Biochemist: The target is a DUF1569 domain-containing protein from the Bacteroidota/Chlorobiota group.

Its sequence: MAYPSIFLPETHAAMLARLDTLTPTTPRVWGSMTPAQMLAHVNVSYEYTFGERTDTPPWFMRALLKIFLRPLLVGDKQYAKNTRTAPSMVMKEAKDFDAEMKRLKTYMQRIYDEGEAAWDGRKQITLGVLTSKEWSTLYWKHLDHHLRQFGA

The starting minibinder, 64 residues long: MSEEEIRRIIPEAMKEFDREVEKVDSPEAYLRVTLRYMYKVMRKVSDNPEELAREVEEYIFRLI

Co-folded model of the target and the binder:
């Protein structure tokens, strides 16, 4: 079963509408993050994609991740609920909800504006070259997972 | 080290992993199987698999 394509206007609009239901105090269904912390967490993946973060695992760790984890991230299976956040990704600091929301929407709009053809065959810093379908699955599933974390 | 090299070094474990992940019916089971076989590989390719496992778990949970 395929996930909605982030490159389609109805998918893009639907994800923005779901984001618009969030407030700084929206209660979480699971986990320990606030809405602002969750947005900051989601933004980390875009930061790697656009070169704003460049710390990457060693090559052998990337190989392990490609073999074992890539199918989960870009495949048809959903993420597990209540998965713990990595210690370095636990957003212990207060985060600015409005700023993180603006950043996320800017990233989403940039990918949408660049379009599917520009993303087909683009390299992801950890997982390697991805098809446009794999990019769409990666970002859609991750955002959908965390929106559901807040009942959105 | 590439995926092909890993599959060549520990072929029975990789075949077993491929079979087991096709059987799972939930994301929780998938993650559990994945971590199990990652650790099997780490024990065979690393002098310090516990440290490697900690680093790999960091990156796994960073991504989800």
């Amino acid at each position: 079963m395929a996930y909605p394509s982030i490159f389609l206007p109805e998918t893009h609009a639907a994800m923005l509408a779901r984001l618009d239901t969030l407030t700084p105090t929206t209660p979480r269904v699971w986990g320990s993050m606030t809405p602002a912390q969750m947005l900051a967490h989601v933004n980390v993946s875009y930061e790697y994609t656009f070169g704003e973060r460049t710390d990457t695992p060693p090559w052998f760790m990337r190989a392990l991740l490609k073999i074992f984890l890539r199918p989960l991230l870009v495949g048809d299976k959903q993420y597990a609920k209540n998965t713990r956040t990595a210690p370095s990704m636990v957003m212990k600091e207060a985060k600015d909800f409005d700023a993180e929301m603006k950043r996320l929407k800017t990233y989403m709009q940039r990918i949408y504006d660049e379009g599917e053809a520009a993303w087909d065959g683009r390299k992801q810093i950890t997982l390697g070259v991805l098809t446009s379908k794999e990019w769409s699955t990666l970002y859609w599933k991750h955002l959908d997972h965390h929106l559901r974390q807040f009942g959105a | 080290m590439s995926e092909e090299e890993i599959r060549r070094i520990i072929p029975e474990a990789m075949k077993e992993f491929d079979r087991e992940v096709e059987k799972v019916d939930s994301p929780e089971a998938y993650l559990r199987v994945t971590l199990r076989y990652m650790y099997k590989v780490m024990r065979k390719v690393s002098d310090n698999p516990e440290e490697l496992a900690r680093e790999v778990e960091e990156y796994i949970f960073r991504l989800i």

Where do they meet?

Structural biologist: The binder's three helices gather around a hydrophobic, largely helical stretch of the target from W59 to L73, and also reach the more polar loops on either side. All structures and binding outcomes here are computational estimates, and none has been measured.

Biochemist: Call the best design so far the template. The first variant makes the binder replacements E28S and I64M. E28 rests on target A80, while I64 meets target Y79 and T83 and hydrogen-bonds through its backbone to H146. What happens?

Structural biologist: Computed binding holds level, so the template stays. M64 adds target L72, while S28 only grazes A80; these small changes may cancel.

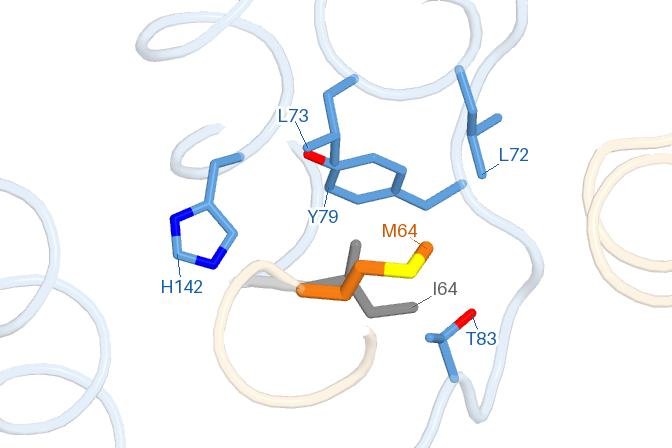
I64M beside target L72, Y79 and T83, with the old side chain gray, the new one orange and target residues blue. Each close-up shows one of several predicted models, with close polar atoms joined by dashes; a bond that most other predictions lack is treated as absent in the text.

Biochemist: What about Y59M and R62Y? Y59 lies against target P57 and M61. R62 touches target M89, hydrogen-bonds to Y48 and forms a salt bridge with D55.

Structural biologist: A predicted loss. The binder cannot be placed reliably, so no contacts explain it.

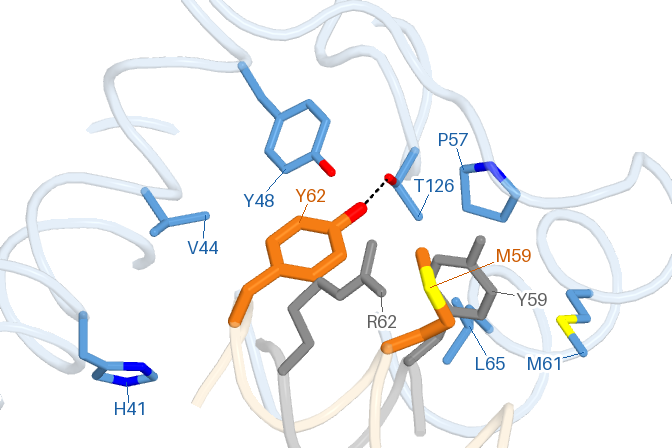
R62Y and Y59M with target Y48, P57 and M61.

Biochemist: And R7K, E57R and E58A? R7 grazes target I67, E57 pairs with target R84, and E58 hydrogen-bonds to target S88.

Structural biologist: The prediction hardly moves. K7 settles against target I67, while R57 and A58 have no lasting partners, suggesting those polar links are dispensable.

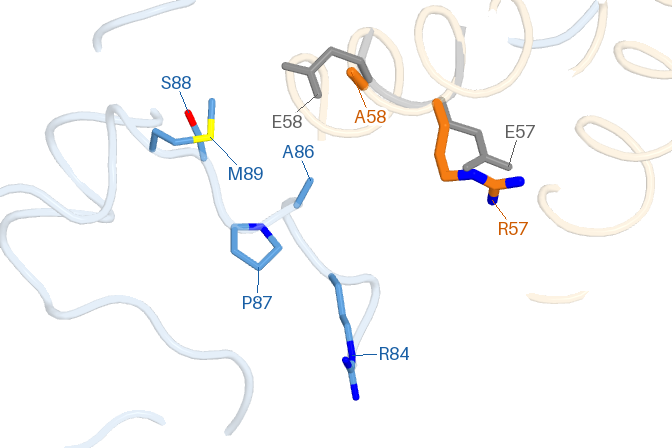
E58A and E57R near target R84 and S88.

Biochemist: M14K and V56L? M14, in helix 1, touches target F68; V56, in helix 3, touches target M61.

Structural biologist: Computed binding goes up sharply, and this becomes the template. L56 spans target M61 and L65, and K14 lies against target I67. Binder T34 and L52 gain contacts too. Leucine's extra carbon may fill the hydrophobic interface better, though neither replacement is tested alone.

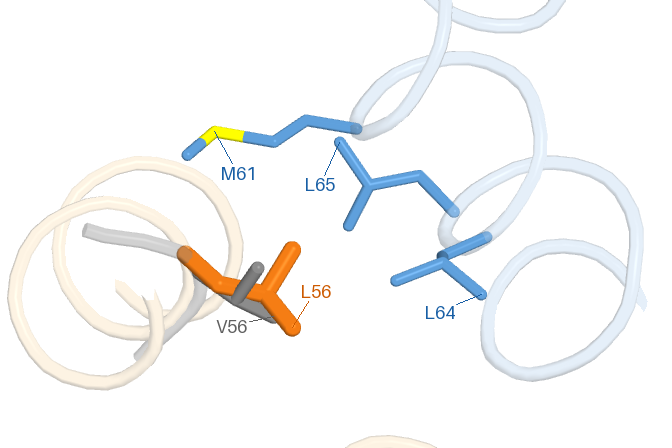
V56L with target M61, L64 and L65.

Biochemist: How about P27G, M42L and Y59W? P27 meets target Q78 and A80, M42 skims target F60 and L64, and Y59 covers target T56, P57 and M61.

Structural biologist: A predicted gain, and all three are carried forward. G27 makes a backbone-to-backbone hydrogen bond with target Q78, L42 sits on target L64, and binder W59 lies along target D55, T56 and P57. Glycine offers flexibility and an amide hydrogen that proline lacks, but improved packing could matter as much.

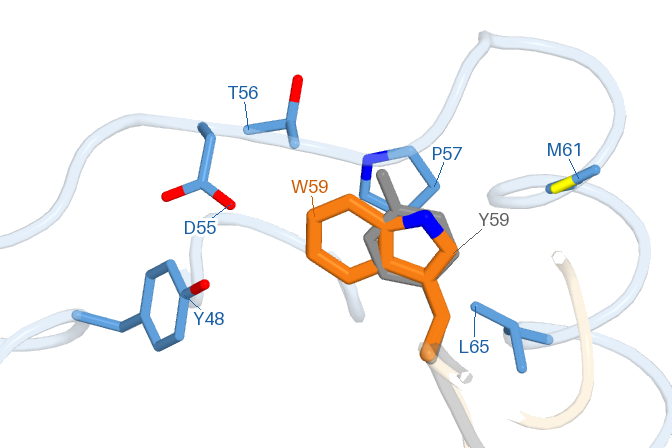
Y59W beside target D55, T56 and P57.

Biochemist: Then Y30R and W59L? Y30 contacts target L72 and K77, and binder W59 has that loop.

Structural biologist: Computed binding goes down. R30 keeps only target K77, and L59 touches target P57, M61 and L65, leaving D55 and T56. Losing either broad aromatic surface could be responsible.

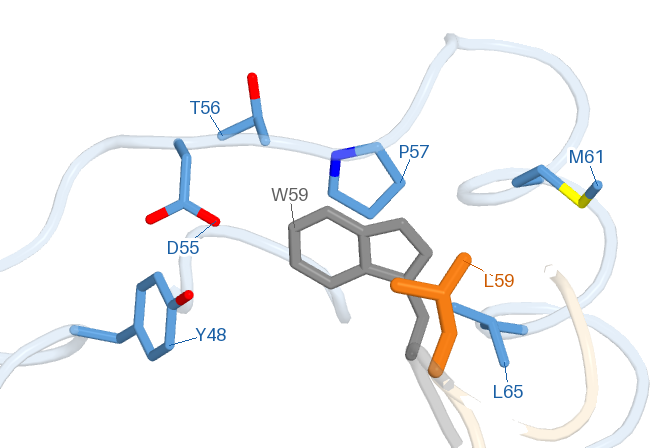
W59L with target P57, M61 and L65.

Biochemist: What of E3Y, Y30D and L52F? E3 touches target W59, Y30 target L72 and K77, and L52 target F60 and M61.

Structural biologist: They bring a predicted loss. Y3 and F52 keep the same partners, while D30 forms a salt bridge with target K77 but leaves L72. A charge pair may not repay the lost hydrophobic contact, although the added rings could also cost something.

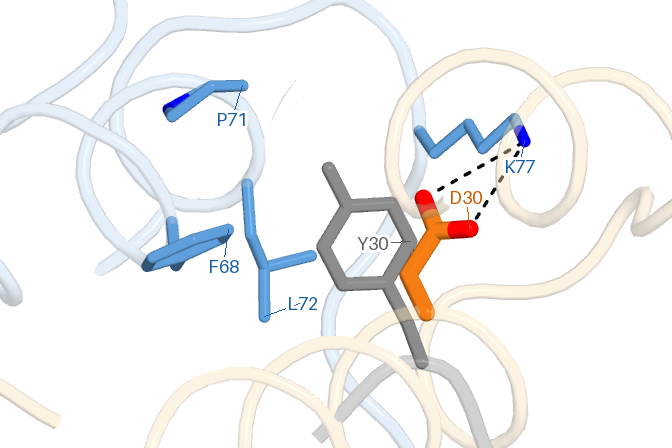
Y30D near target L72 and K77.

Biochemist: L56F with F61Y? L56 sits on target M61 and L65, and F61 on target T83, T85, A86 and M89.

Structural biologist: Computed binding drops. F56 adds target L64 and Y61 hydrogen-bonds to target R84, but binder M38, L42 and I60 lose contacts with target L64 or L65. The ring at 56 may crowd its neighbours away.

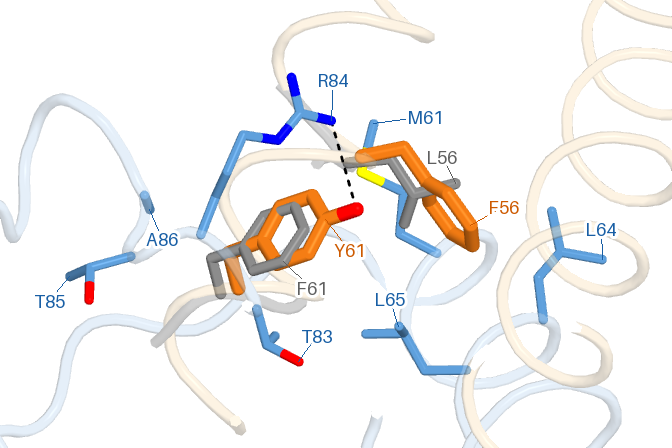
F61Y and L56F with target L64, L65 and R84.

Biochemist: And K14F with R62W? K14 touches target I67; R62 engages target Y48, D55 and M89.

Structural biologist: The predicted loss is large. F14 touches target I67 and F68. W62 meets target V44, M89 and M91, giving up the hydrogen bond and salt bridge. A bulky ring may suit that partly polar spot poorly, but helix 1 contacts also shift, so K14F may share the blame.

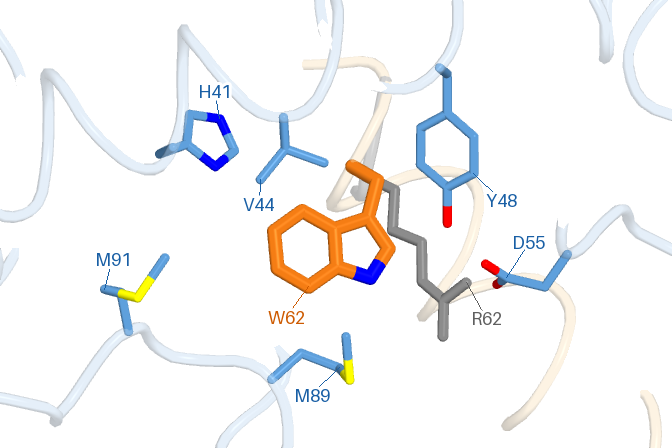
R62W among target V44, Y48, D55 and M89.

Biochemist: What do M1W and F17L do? M1 contacts target F60, and F17 target F68.

Structural biologist: Computed binding goes down. W1 moves to target W59, and L17 stays on F68, while binder T34 and I60 lose contacts. Perhaps the smaller leucine changes how the helices sit around target F68.

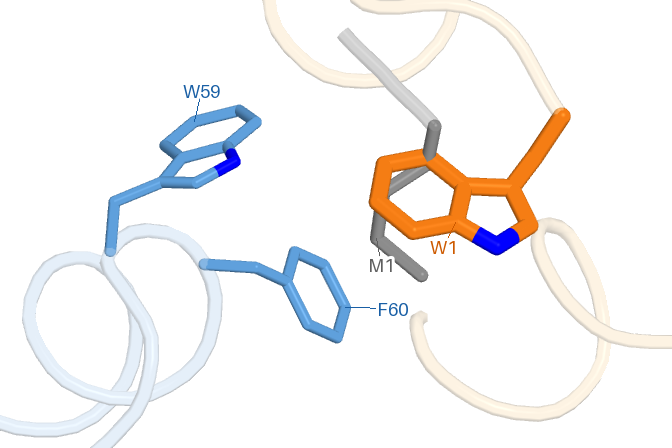
M1W beside target W59 and F60.

Biochemist: L52F and L63R? L52 lies on target F60 and M61, and L63 on target L73.

Structural biologist: Another predicted loss. Both keep their partners, though binder I60 leaves target L65. Placing a charge against hydrophobic L73 is plausibly costly, but L52F could contribute.

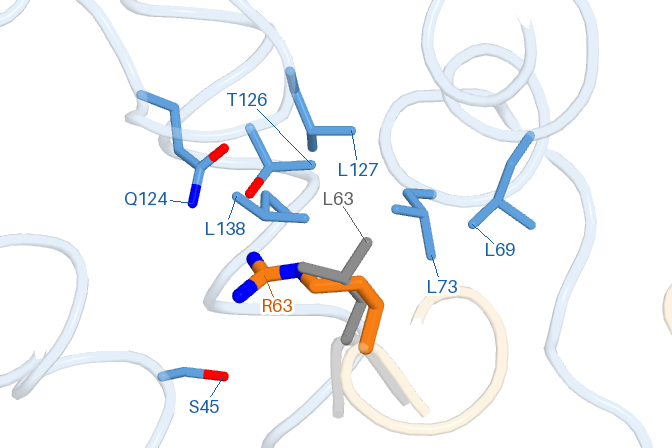
L63R near target L69, L73 and L127.

Biochemist: How do E58Y and L63I fare? E58 hydrogen-bonds to target S88, and L63 touches target L73.

Structural biologist: Computed binding falls. Y58 rests on target M89; I63 keeps target L73 and adds a backbone hydrogen bond to H142. Binder R62 loses target D55 and M89 and sits near target R53, so charge repulsion may contribute.

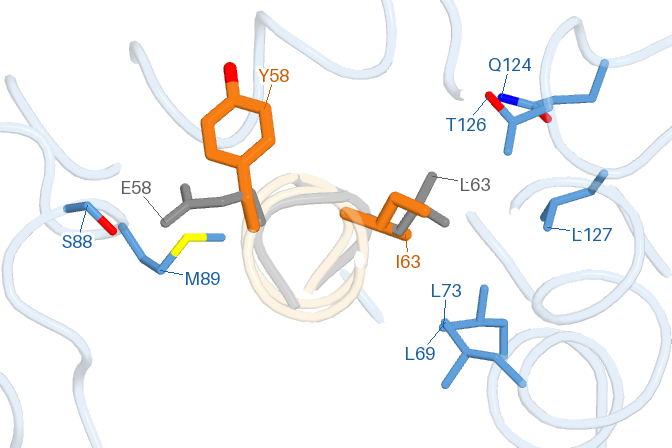
L63I and E58Y with target L73, S88 and M89.

Biochemist: T34A and L63F? T34 touches target F68 and L69 and hydrogen-bonds to the F68 backbone. L63 again has target L73.

Structural biologist: This pair gives a predicted gain and joins the template. F63 reaches beyond target L73 to Q124, T126 and L127. A34 stays against target F68, whose backbone now bonds to binder Y30. The wider reach and the room left by alanine may both help.

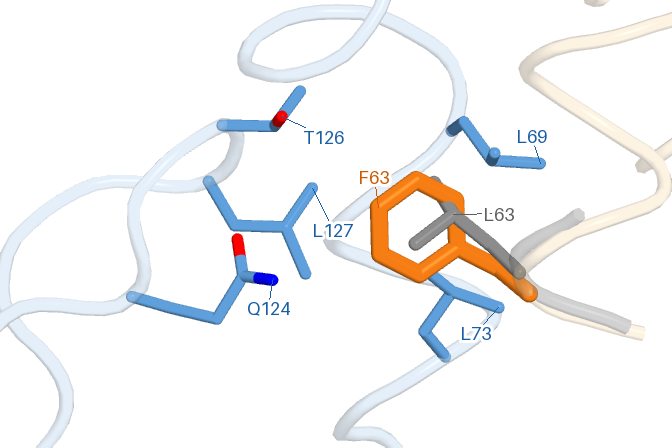
L63F with target L73, Q124, T126 and L127.

Biochemist: What about P11D and F61Y? P11 has no regular partner, and F61 lies along target T83 to A86.

Structural biologist: Computed binding is essentially unchanged. D11 stays out of contact, and Y61 keeps only target R84, suggesting that broad coverage of this loop is optional.

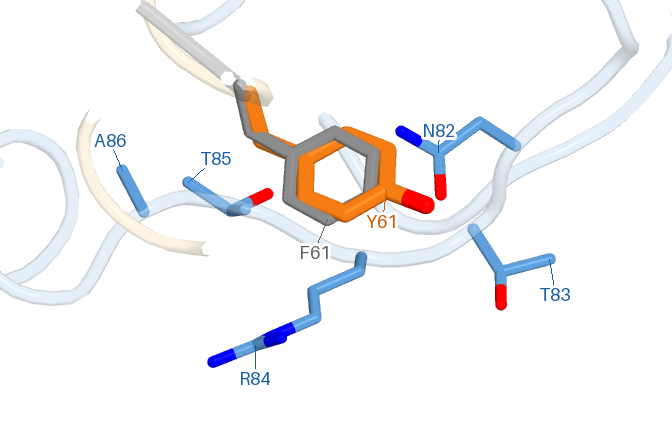
F61Y beside target T83, R84, T85 and A86.

Biochemist: And K14R, W59E and R62I? K14 touches target I67, binder W59 covers target Y48 and D55 to P57, and R62 engages target Y48 and M89.

Structural biologist: Neither a predicted gain nor a loss. R14 keeps target I67, E59 meets target P57 and L65, and I62 fits against target V44, S45 and Y48. New packing may offset what is lost, so neither tryptophan nor arginine seems indispensable.

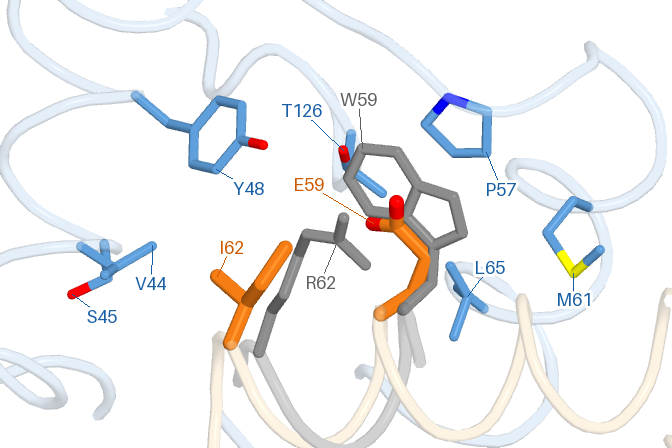
W59E and R62I with target V44, Y48, P57 and L65.

Biochemist: R7W, D25R and A29G? R7 contacts target W59, D25 brushes target K77, and A29 has no stable contact.

Structural biologist: Computed binding stays about level. W7 adds target A63, the other two positions change little, and binder F63 loses target Q124. Extra bulk at this edge apparently offers little.

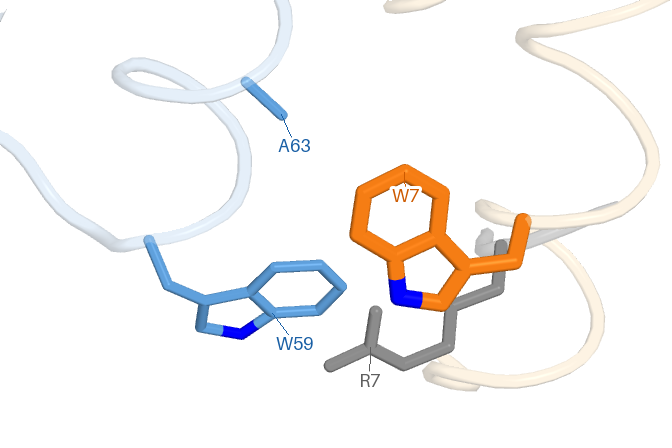
R7W near target W59 and A63.

Biochemist: What follows from E3Y, V24E and V41Y? E3 meets target W59, V24 grazes target K77, and V41 sits on target L64.

Structural biologist: A predicted loss. Y3 keeps its partner, E24 makes a backbone hydrogen bond to target K77, and Y41 adds target F68. Binder I10 shifts from target L64 to I67, and R7 and F63 lose contacts, so the larger side chains may disturb the fit.

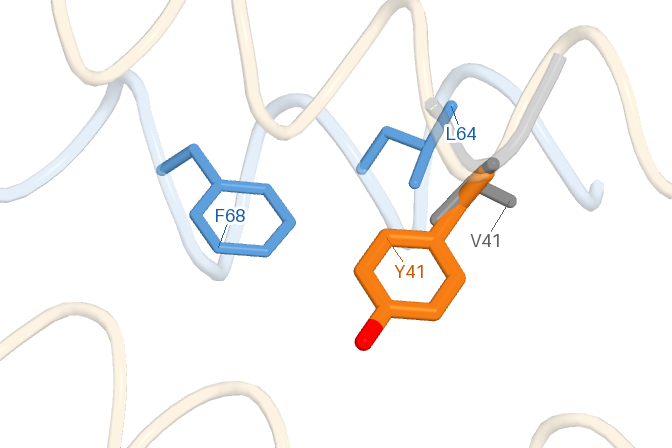
V41Y with target L64 and F68.

Biochemist: And D25R, F61A and F63L? D25 brushes target K77, F61 covers target T83 to A86, and F63 spans target L73, Q124, T126 and L127.

Structural biologist: Computed binding shows little change, and the template stands. R25 still skims target K77, A61 touches target M89, and L63 meets target L65 and L73. Binder I60 regains target L65, so repacking may compensate for both missing rings.

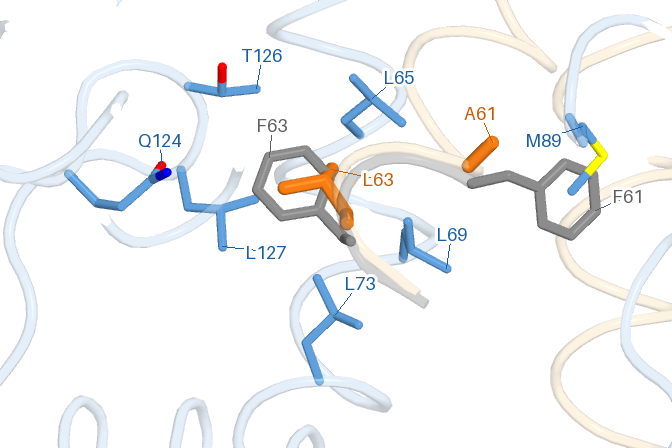
F63L and F61A with target L65, L73 and M89.

Biochemist: Which design comes out best overall?

Structural biologist: The one carrying M14K, P27G, T34A, M42L, V56L, Y59W and L63F. It shows a large predicted gain over the start, with a confidently modelled interface.

Its sequence: MSEEEIRRIIPEAKKEFDREVEKVDSGEAYLRVALRYMYKVLRKVSDNPEELARELEEWIFRFI

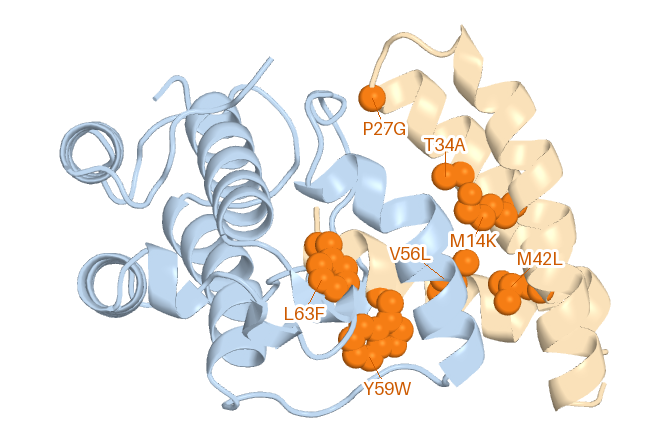
The final complex, with the target pale blue, the binder pale orange and side chains that differ from the start as orange spheres.

Biochemist: What does this target want from a binder?

Structural biologist: The predictions favor closely fitted hydrophobic cover for target F60, M61, L64, L65 and F68. On the binder, that means leucines at 42, 52 and 56, compact residues at 34 and 41, and F17, Y37 and M38 around target F68. Binder Y30 combines packing with a hydrogen bond to the target backbone. Lysine at 14, glycine at 27, tryptophan at 59 and phenylalanine at 63 all accompany predicted gains, though none is isolated.

Position 63 seems to suit phenylalanine or leucine, and 62 takes arginine or, with other changes, isoleucine. The ring at 61 and the acids at 57 and 58 look optional.

With the caution that replacements come in groups, the predictions favor avoiding charge at 30 or 63 and aromatic rings at 3, 41, 52, 56 or 62. A larger side chain can gain a contact while costing its neighbours theirs.